# Fitting an antibody Fv to a helix-turn-helix domain

The surface this antibody covers spans several short helices and the loops beside them, mixing exposed leucines and a phenylalanine with acidic and basic side chains. It belongs to a helix-turn-helix domain protein from Eubacteriales. All structures and outcomes here are computed, and nothing has been measured in a laboratory.

Target sequence: MQEHNIFRAYRMKSGFTQCQLADLLDVDQTTISKWENGVAYPHVAVLLQFSRLVRADPRQLFDGIVKMERQKSRRSAM

Starting Fv: VH: EVQLVESGGGLVQPGGSLRLSCAASGFTYTRAIETWVRQAPGKGLEWVSVILPKDDTNYADSVKGRFTISRHNSKNTLFLQMNSLRAEDTAVYYCARDDVYDDEEVWGQGTTVTVSS VL: DIQMTQSPSSLSASVGDRVTITCRASQSIDSSLNWYQQKPGKAPKLLIFAASALETGAPSRFSGSGSGTDFTLTISSLQPEDFATYYCQQSVNIKSTTFGQGTKLEIK

Predicted starting complex, target first:
């Protein structure tokens, strides 16, 4: 299975819509969309709340963010 | 700090109905995950029902069609309407809540439902 | 449906002992496993989520491990307040979760 990024992968696995997740985290839906498109990342406190909601290990989320940043940097260097 | 208190339990005959309430006190964020879990005497925990934002609900197969979860956000109260009660519904019923402003998942202390002739 | 089976059903141990409790899922649940503690007459309390992530306020002597179908809860040095029943719970989908049957931990 191929996923666009780790935030989308965990949200979809957990069965949340972007609107539901935004409501649960007290953020705008557009904020979720920005995370899922690699435009922005959650503040550390919000990332921890996301991990609890989707029952994800925070360490795995952090590793996924690092991987996304490495891929983004490689595309820019081309 | 958020506290949850269940009420509405009692003794009821098979086929009867009860409405359980779970009142939240303290600071509450209205868009939370709210859950009912039950525990029959001397038995383990059984998930019963959940409600998510936009009134997205689900139920255990054993209660589908008989139980309805709902909430009244202006009163910070979660409900479980239980119809067509059976002896196997006898249990302590707990409510639980997870919202972004609490450091940990919060549970009530339970209300007892006894379904007996 | 995903079935969760805990082992052992009950366990006796002394203060200071290292205790392990296992949980097996009927199909792979990756790391979507939680551990709850329930003391007699009290509501359950979440200890561990995502197989190994310690919940806020849970004592550091509790740890979880495993992935796929086999999971373990470990108490590194048993304390008197750890006398309780422990439940695993699969939460692959938050809208349909299942608890194990429980493990009762008794202190000698």
């Amino acid at each position: 299975m191929q996923e666009h990024n780790i935030f989308r992968a965990y949200r979809m696995k957990s069965g949340f819509t972007q609107c539901q997740l935004a409501d649960l985290l007290d953020v705008d839906q557009t904020t979720i969309s920005k995370w899922e498109n690699g435009v922005a990342y959650p503040h550390v406190a919000v990332l921890l709340q996301f991990s609890r909601l989707v029952r994800a290990d925070p360490r795995q989320l952090f590793d996924g963010i690092v991987k996304m940043e490495r891929q983004k940097s490689r595309r820019s260097a081309m | 700090e958020v506290q949850l208190v269940e009420s509405g339990g009692g003794l009821v005959q098979p086929g009867g109905s009860l409405r359980l309430s779970c009142a939240a006190s303290g600071f509450t964020y209205t868009r939370a995950i709210e859950t009912w879990v039950r525990q029959a005497p001397g038995k383990g925990l059984e998930w019963v029902s959940v409600i998510l934002p936009k009134d997205d609900t689900n139920y255990a197969d054993s209660v589908k069609g008989r139980f309805t979860i709902s909430r009244h956000n202006s009163k910070n109260t979660l409900f479980l309407q239980m119809n067509s009660l059976r002896a196997e519904d006898t249990a302590v019923y707990y409510c639980a809540r997870d919202d972004v402003y609490d450091d940990e998942e919060v549970w009530g202390q339970g209300t007892t439902v006894t379904v007996s002739s | 449906d995903i079935q969760m089976t805990q082992s052992p059903s009950s366990l006796s141990a002394s203060v200071g002992d290292r205790v392990t409790i296992t949980c097996r899922a009927s199909q792979s649940i990756d790391s979507s496993l939680n551990w709850y503690q329930q003391k007699p007459g009290k509501a359950p309390k979440l200890l561990i989520f995502a197989a190994s992530a310690l919940e806020t306020g849970a004592p550091s002597r509790f740890s979880g491990s495993g992935s796929g179908t086999d999971f373990t809860l470990t108490i590194s040095s048993l304390q008197p307040e750890d006398f309780a029943t422990y439940y695993c719970q699969q939460s692959v989908n938050i809208k349909s979760t299942t608890f194990g049957q429980g493990t009762k931990l008794e202190i000698k």

Binder residues are labelled HC (heavy chain) or LC (light chain), and residues without either label belong to the target. Numbering runs sequentially along each chain and follows no antibody scheme. Each round edits the parent, the best design so far.

## CDR-H1 and the light-chain rim

In round 1, under HC R31N in CDR-H1, predicted binding to the target is better. The arginine packs against D23 and forms salt bridges with D23 and D26. The asparagine gives up those bridges but stays against D23 and hydrogen-bonds to its backbone. Elsewhere, HC V100 reaches L24 and LC I94 gains a backbone hydrogen bond with S14, while LC S52 loses its bond to R59. Exposed salt bridges compete with water, so a short, well-placed amide may be worth more here than a long charged chain. The edit is carried forward.

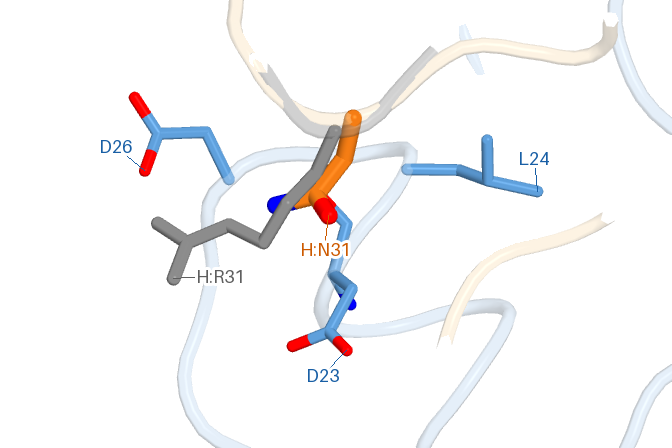
HC R31N beside target D23, L24 and D26, with the old side chain in gray, the new one in orange and target residues in blue. These views use one predicted model apiece and draw its polar contacts as dashes; the discussion ignores those that don't recur across predictions.

Round 2 pairs LC S32A in CDR-L1 with LC V92L in CDR-L3: no appreciable change in predicted binding. The serine only grazes K13, and the alanine makes no lasting contact. Leucine, like valine, merely brushes K13 and S14. LC S52 gains a hydrogen bond to D57, but the parent stays.

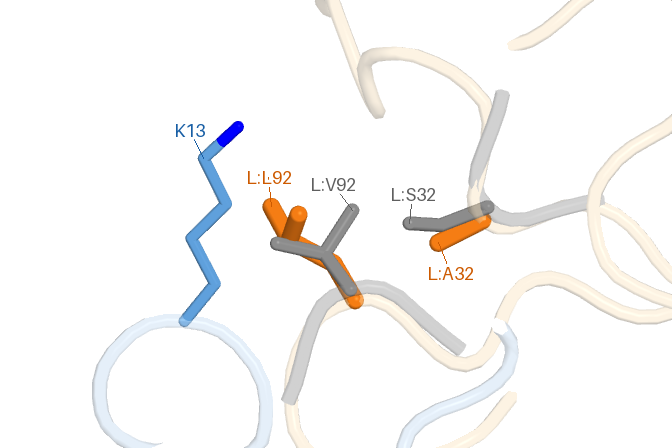
LC V92L and LC S32A with target K13.

Round 3 combines HC A32V in CDR-H1 with LC V92L, and by the model's reckoning this variant is a weaker binder than the parent. The leucine now rests against K13, while HC V32 remains as marginal to L24 as the alanine is. HC N31 loses its hydrogen bond to the D23 backbone, and HC V100 leaves L24.

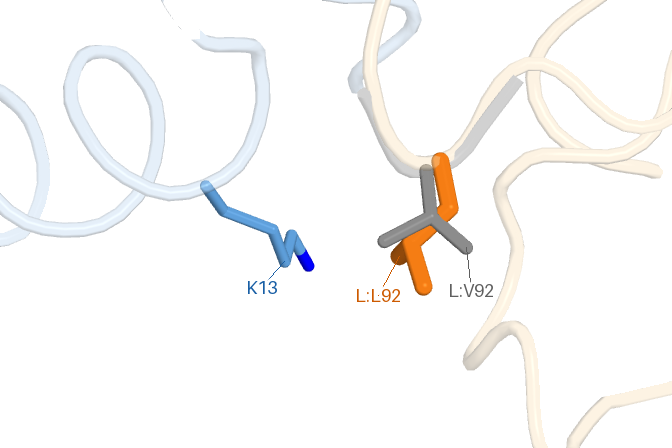
LC V92L with target K13.

In round 4, the binder with HC A32V alone should bind the target less avidly than the parent. The same contacts disappear, so the valine is enough to account for round 3. It adds nothing against L24, and its branched side chain probably shifts the loop that positions HC N31. Alanine stays.

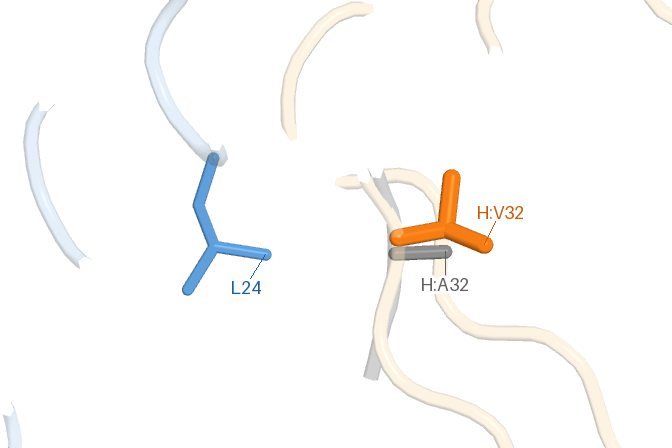
HC A32V with target L24.

In round 5, under LC S32A alone, predicted binding is essentially unaffected. Removing the hydroxyl ends only a faint contact with K13, which suggests that it contributes little. The parent is unchanged.

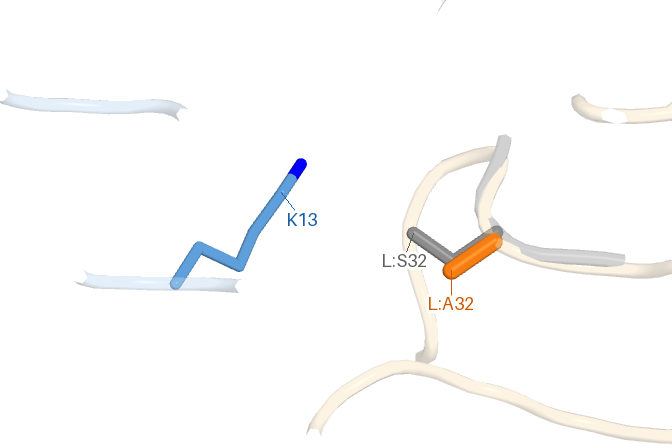
LC S32A with target K13.

## Facing the stretch from Q20 to D26

Round 6 makes HC Y101K in CDR-H3 and LC A53Q in CDR-L2: a better binder, as modelled. The tyrosine lies against D26 and hydrogen-bonds to it, whereas the lysine keeps the packing and forms a salt bridge. Across the interface, the glutamine reaches P58, where alanine has no steady contact, and LC A50 settles against R55. Charge pairing and longer reach could each help, and this round cannot separate them. Both edits enter the parent.

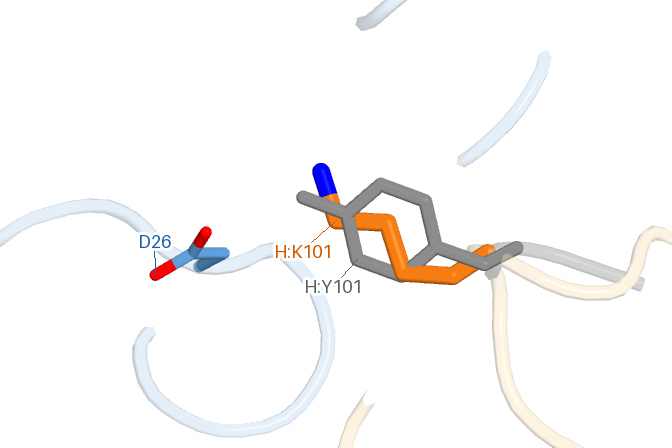
HC Y101K with target D26.

Round 7 tests HC P53L in CDR-H2, and the model rates the variant a far weaker binder than the parent. Proline sits against Q20, D23 and L24 along a target helix. Leucine keeps the backbone hydrogen bond to Q20 but packs only against D23, and neighbouring HC K54 loses its salt bridge to D23. The compact ring probably both fits the helix surface and holds the loop in shape, which a larger hydrophobic group cannot reproduce.

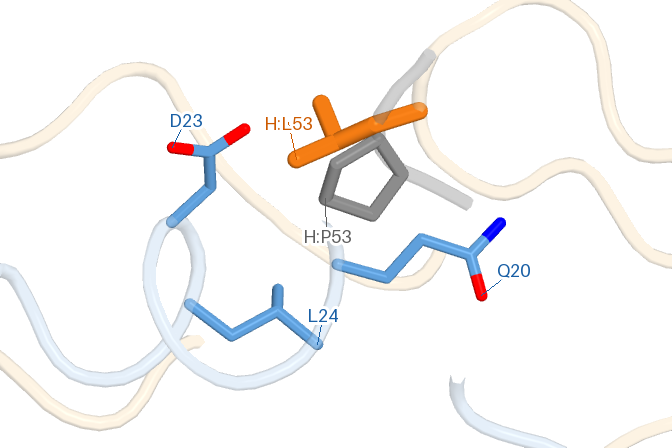
HC P53L with target Q20, D23 and L24.

In round 8, the binder with HC K101Y and LC N34Q, the latter in CDR-L1, should bind about as avidly as the parent. The restored tyrosine trades the D26 salt bridge for a hydrogen bond, and the glutamine lies against R55, which asparagine only skims. Either D26 accepts both partners about equally or the edits offset each other, so the lysine cannot be credited with the gain in round 6. The parent is retained.

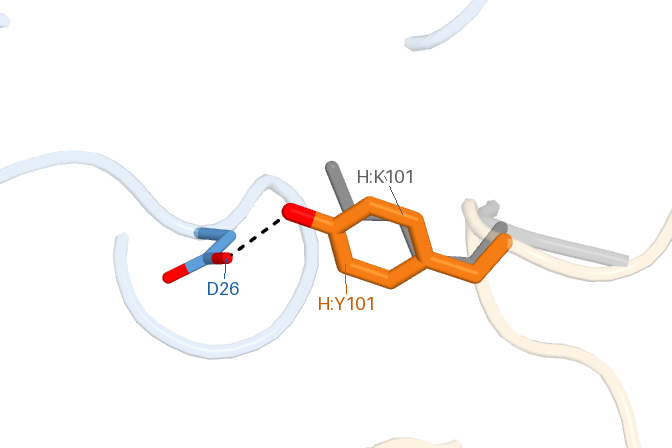
HC K101Y with target D26.

In round 9, under HC P53Y together with LC S91Y in CDR-L3, predicted binding is far worse. The model cannot place the binder reliably, so there are no new contacts to interpret. One tyrosine replaces the proline against Q20, D23 and L24, and the other replaces a small serine near R55. Losing the proline is a plausible cause given round 7, but either ring could crowd the interface.

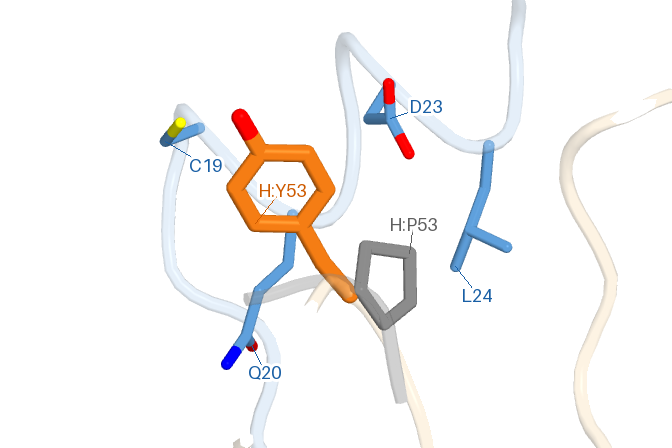
HC P53Y with target C19, Q20, D23 and L24.

## The hydrophobic contact at F16

Round 10 makes HC L52I in CDR-H2: no real change in computed binding. Isoleucine covers F16 and Q20 just as leucine does, so the branching of the side chain seems to matter little. Leucine stays.

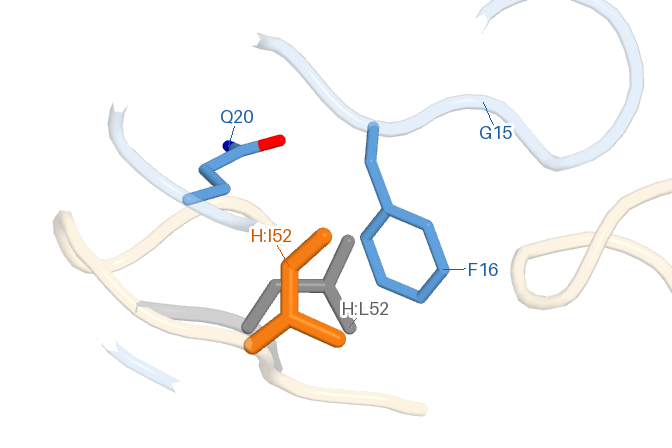
HC L52I with target G15, F16 and Q20.

Round 11 tries HC L52V, which the model judges about as good a binder as the parent. The shorter valine keeps F16 but no longer reaches Q20, and HC P53 also stops packing there. Meanwhile LC I94 meets R55, and LC K95 touches G15 and bonds to its backbone. All three aliphatic residues preserve the F16 contact, which is probably this position's main job. The parent again stands.

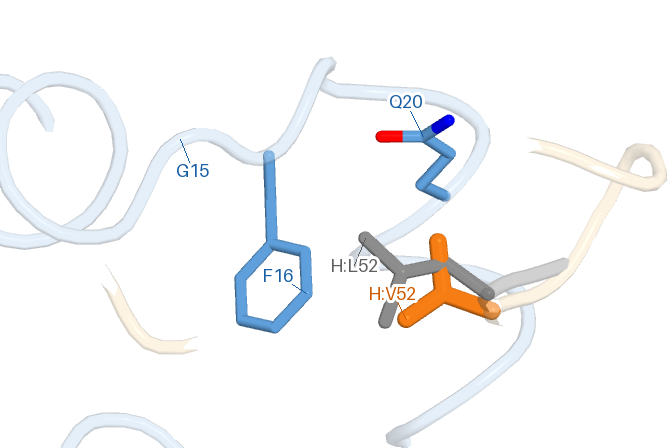
HC L52V with target G15, F16 and Q20.

## The light chain around K13 and R55

Round 12 returns to LC S32A with LC V92L, and this binder should bind the target more avidly than the parent. Leucine packs against K13, as valine does in this parent. Alanine drops the serine's faint touch on K13 and stays at the edge of R55. The clearest change is nearby, where LC N34 now lies against R55 and hydrogen-bonds to it.

The same pair is neutral in round 2, so its value appears to depend on the round 6 edits, perhaps through how the light chain sits against R55. Neither edit is tested alone on this parent, and both are carried forward.

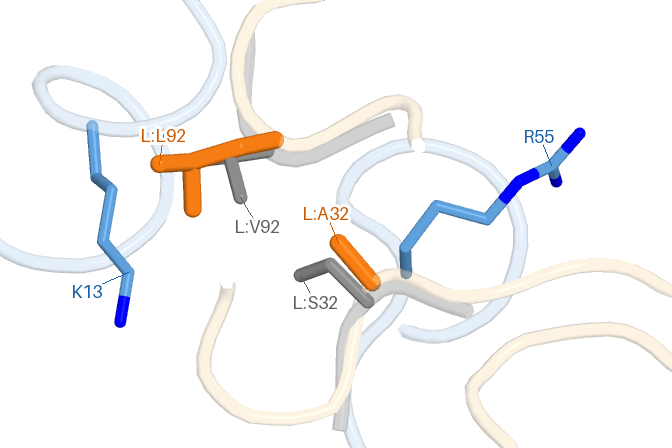
LC V92L and LC S32A with target K13 and R55.

In round 13, under LC S91D, predicted binding is about the same. Where serine scarcely reaches R55, aspartate packs against it and forms a salt bridge. LC A32 also closes on R55 and LC D30 on K13. However, LC N34 and LC F49 stop packing against R55, and HC D56 stops packing against Q20. The arginine seems to exchange partners without net benefit, and the edit is not kept.

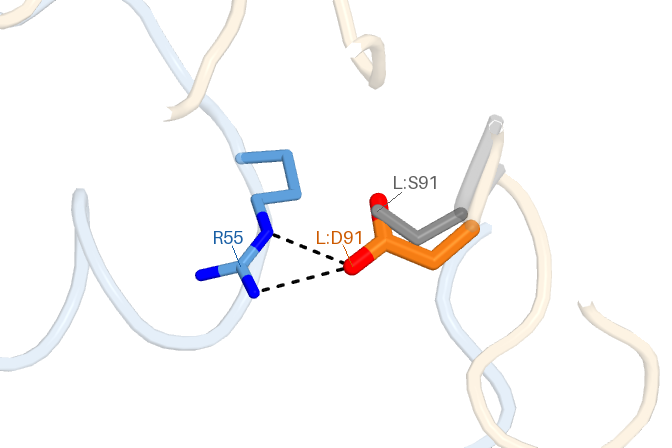
LC S91D with target R55.

Round 14 joins HC D56L in CDR-H2 with LC N93H in CDR-L3: a far worse binder in the prediction. Leucine still touches Q20 but cannot make the aspartate's hydrogen bond. Histidine presses against S14 and G15, which asparagine only brushes, and LC N34 loses both its bond and its packing with R55. The lost polar contacts may explain the drop, though the blame cannot be assigned to one edit.

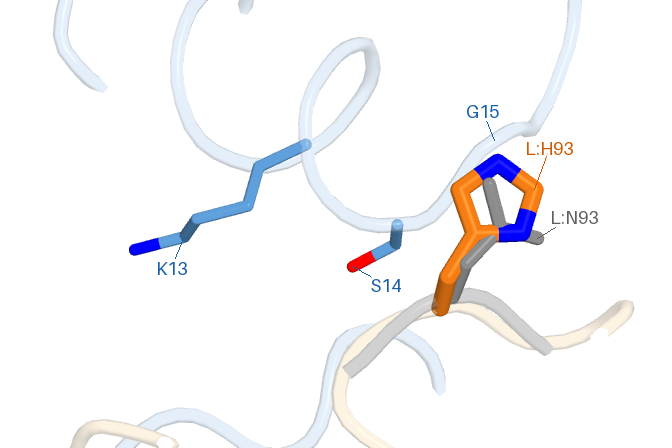
LC N93H with target K13, S14 and G15.

Round 15 tests LC I94V in CDR-L3, and by the model's reckoning the variant roughly matches the parent. Valine retains both the contact with F16 and the hydrogen bond to S14, which runs between backbones and needs no particular side chain. Isoleucine stays.

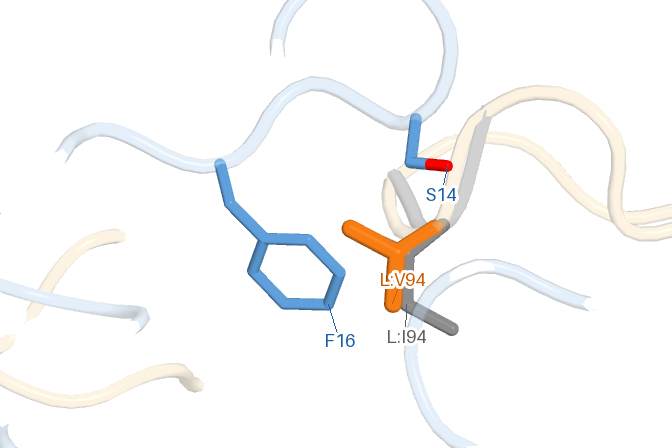
LC I94V with target S14 and F16.

In round 16, the binder with LC I94V and neighbouring LC K95F should bind less avidly than the parent. Valine again holds S14 and F16, and phenylalanine lies against G15, which lysine hardly meets. Packing increases at D23, R52 and R55, but HC Y29 loses its bond to the D23 backbone, HC P53 loses its bond to Q20, and HC I33 leaves F16. Since the valine alone is neutral, the phenylalanine is the likely cause, perhaps by tilting the Fv.

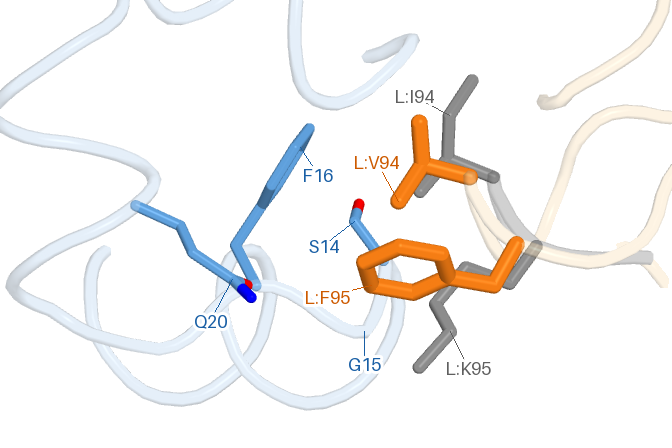
LC I94V and LC K95F with target S14, G15, F16 and Q20.

In round 17, under LC S31T in CDR-L1 plus LC S91D, predicted binding is essentially unchanged. Threonine hydrogen-bonds to the R55 backbone, whereas serine only skirts R55 and Q60. The aspartate again forms its salt bridge, and R55 again gains packing from LC A32 while losing it from LC N34 and LC F49. The extra hydrogen bond brings no evident gain, and the parent stays.

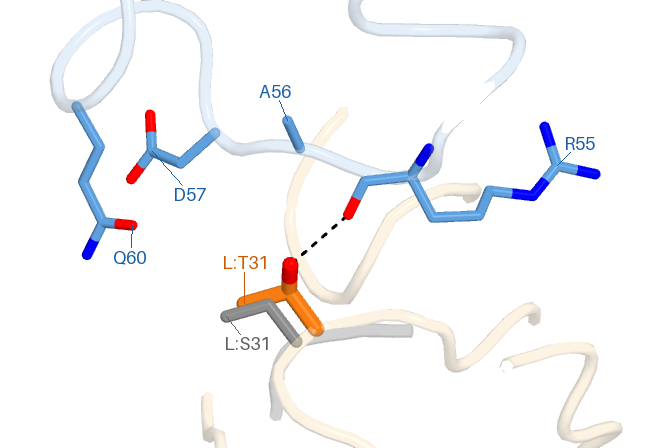
LC S31T with target R55, A56, D57 and Q60.

## The whole interface

The best design is the one from round 12, carrying HC R31N, HC Y101K, LC S32A, LC A53Q and LC V92L. It is predicted to bind far better than the starting Fv, and its interface is modelled with confidence.

Final Fv: VH: EVQLVESGGGLVQPGGSLRLSCAASGFTYTNAIETWVRQAPGKGLEWVSVILPKDDTNYADSVKGRFTISRHNSKNTLFLQMNSLRAEDTAVYYCARDDVKDDEEVWGQGTTVTVSS VL: DIQMTQSPSSLSASVGDRVTITCRASQSIDSALNWYQQKPGKAPKLLIFAASQLETGAPSRFSGSGSGTDFTLTISSLQPEDFATYYCQQSLNIKSTTFGQGTKLEIK

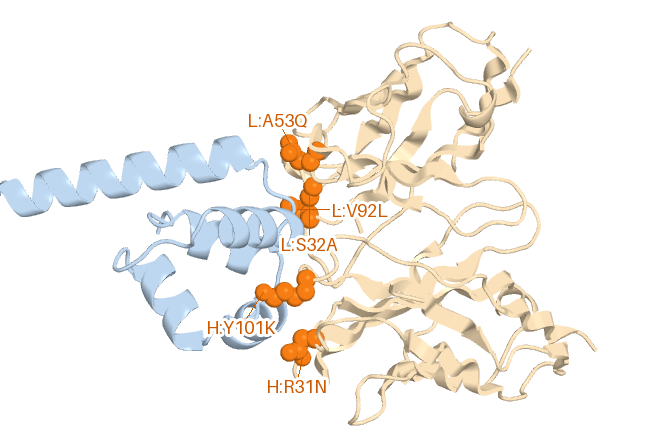
The whole final complex, with the target in pale blue, the binder in pale orange and side chains that differ from the start as orange spheres.

Along Q20 to D26, the predictions favor a close fit with well-placed hydrogen bonds: asparagine at HC 31, a small alanine beside it at HC 32, and proline at HC 53. HC Y29, HC K54 and HC D56 supply further polar contacts. HC 101 may suit either lysine or tyrosine, and in the final model the lysine packs against D26 without a salt bridge.

The target's hydrophobic residues are met by aliphatic side chains. F16 takes leucine, isoleucine or valine at HC 52, and isoleucine or valine at LC 94. HC I33 covers F16 and L24, while HC V100 covers L25 and L53.

On the basic side, the model pairs R52 with HC D98 and LC E55, and K13 with LC D30, although these positions are untested. It favors LC A32 and LC L92 together, in a design that also has HC K101 and LC Q53, the latter resting on P58. R55 is then held by LC N34, LC F49 and LC A50, and an added acid at LC 91 offers no predicted advantage.

The predictions argue against extra bulk at HC 32, HC 53 and probably LC 95, and against combining HC D56L with LC N93H. They favor a new contact only when the hydrogen bonds and packing around it largely survive.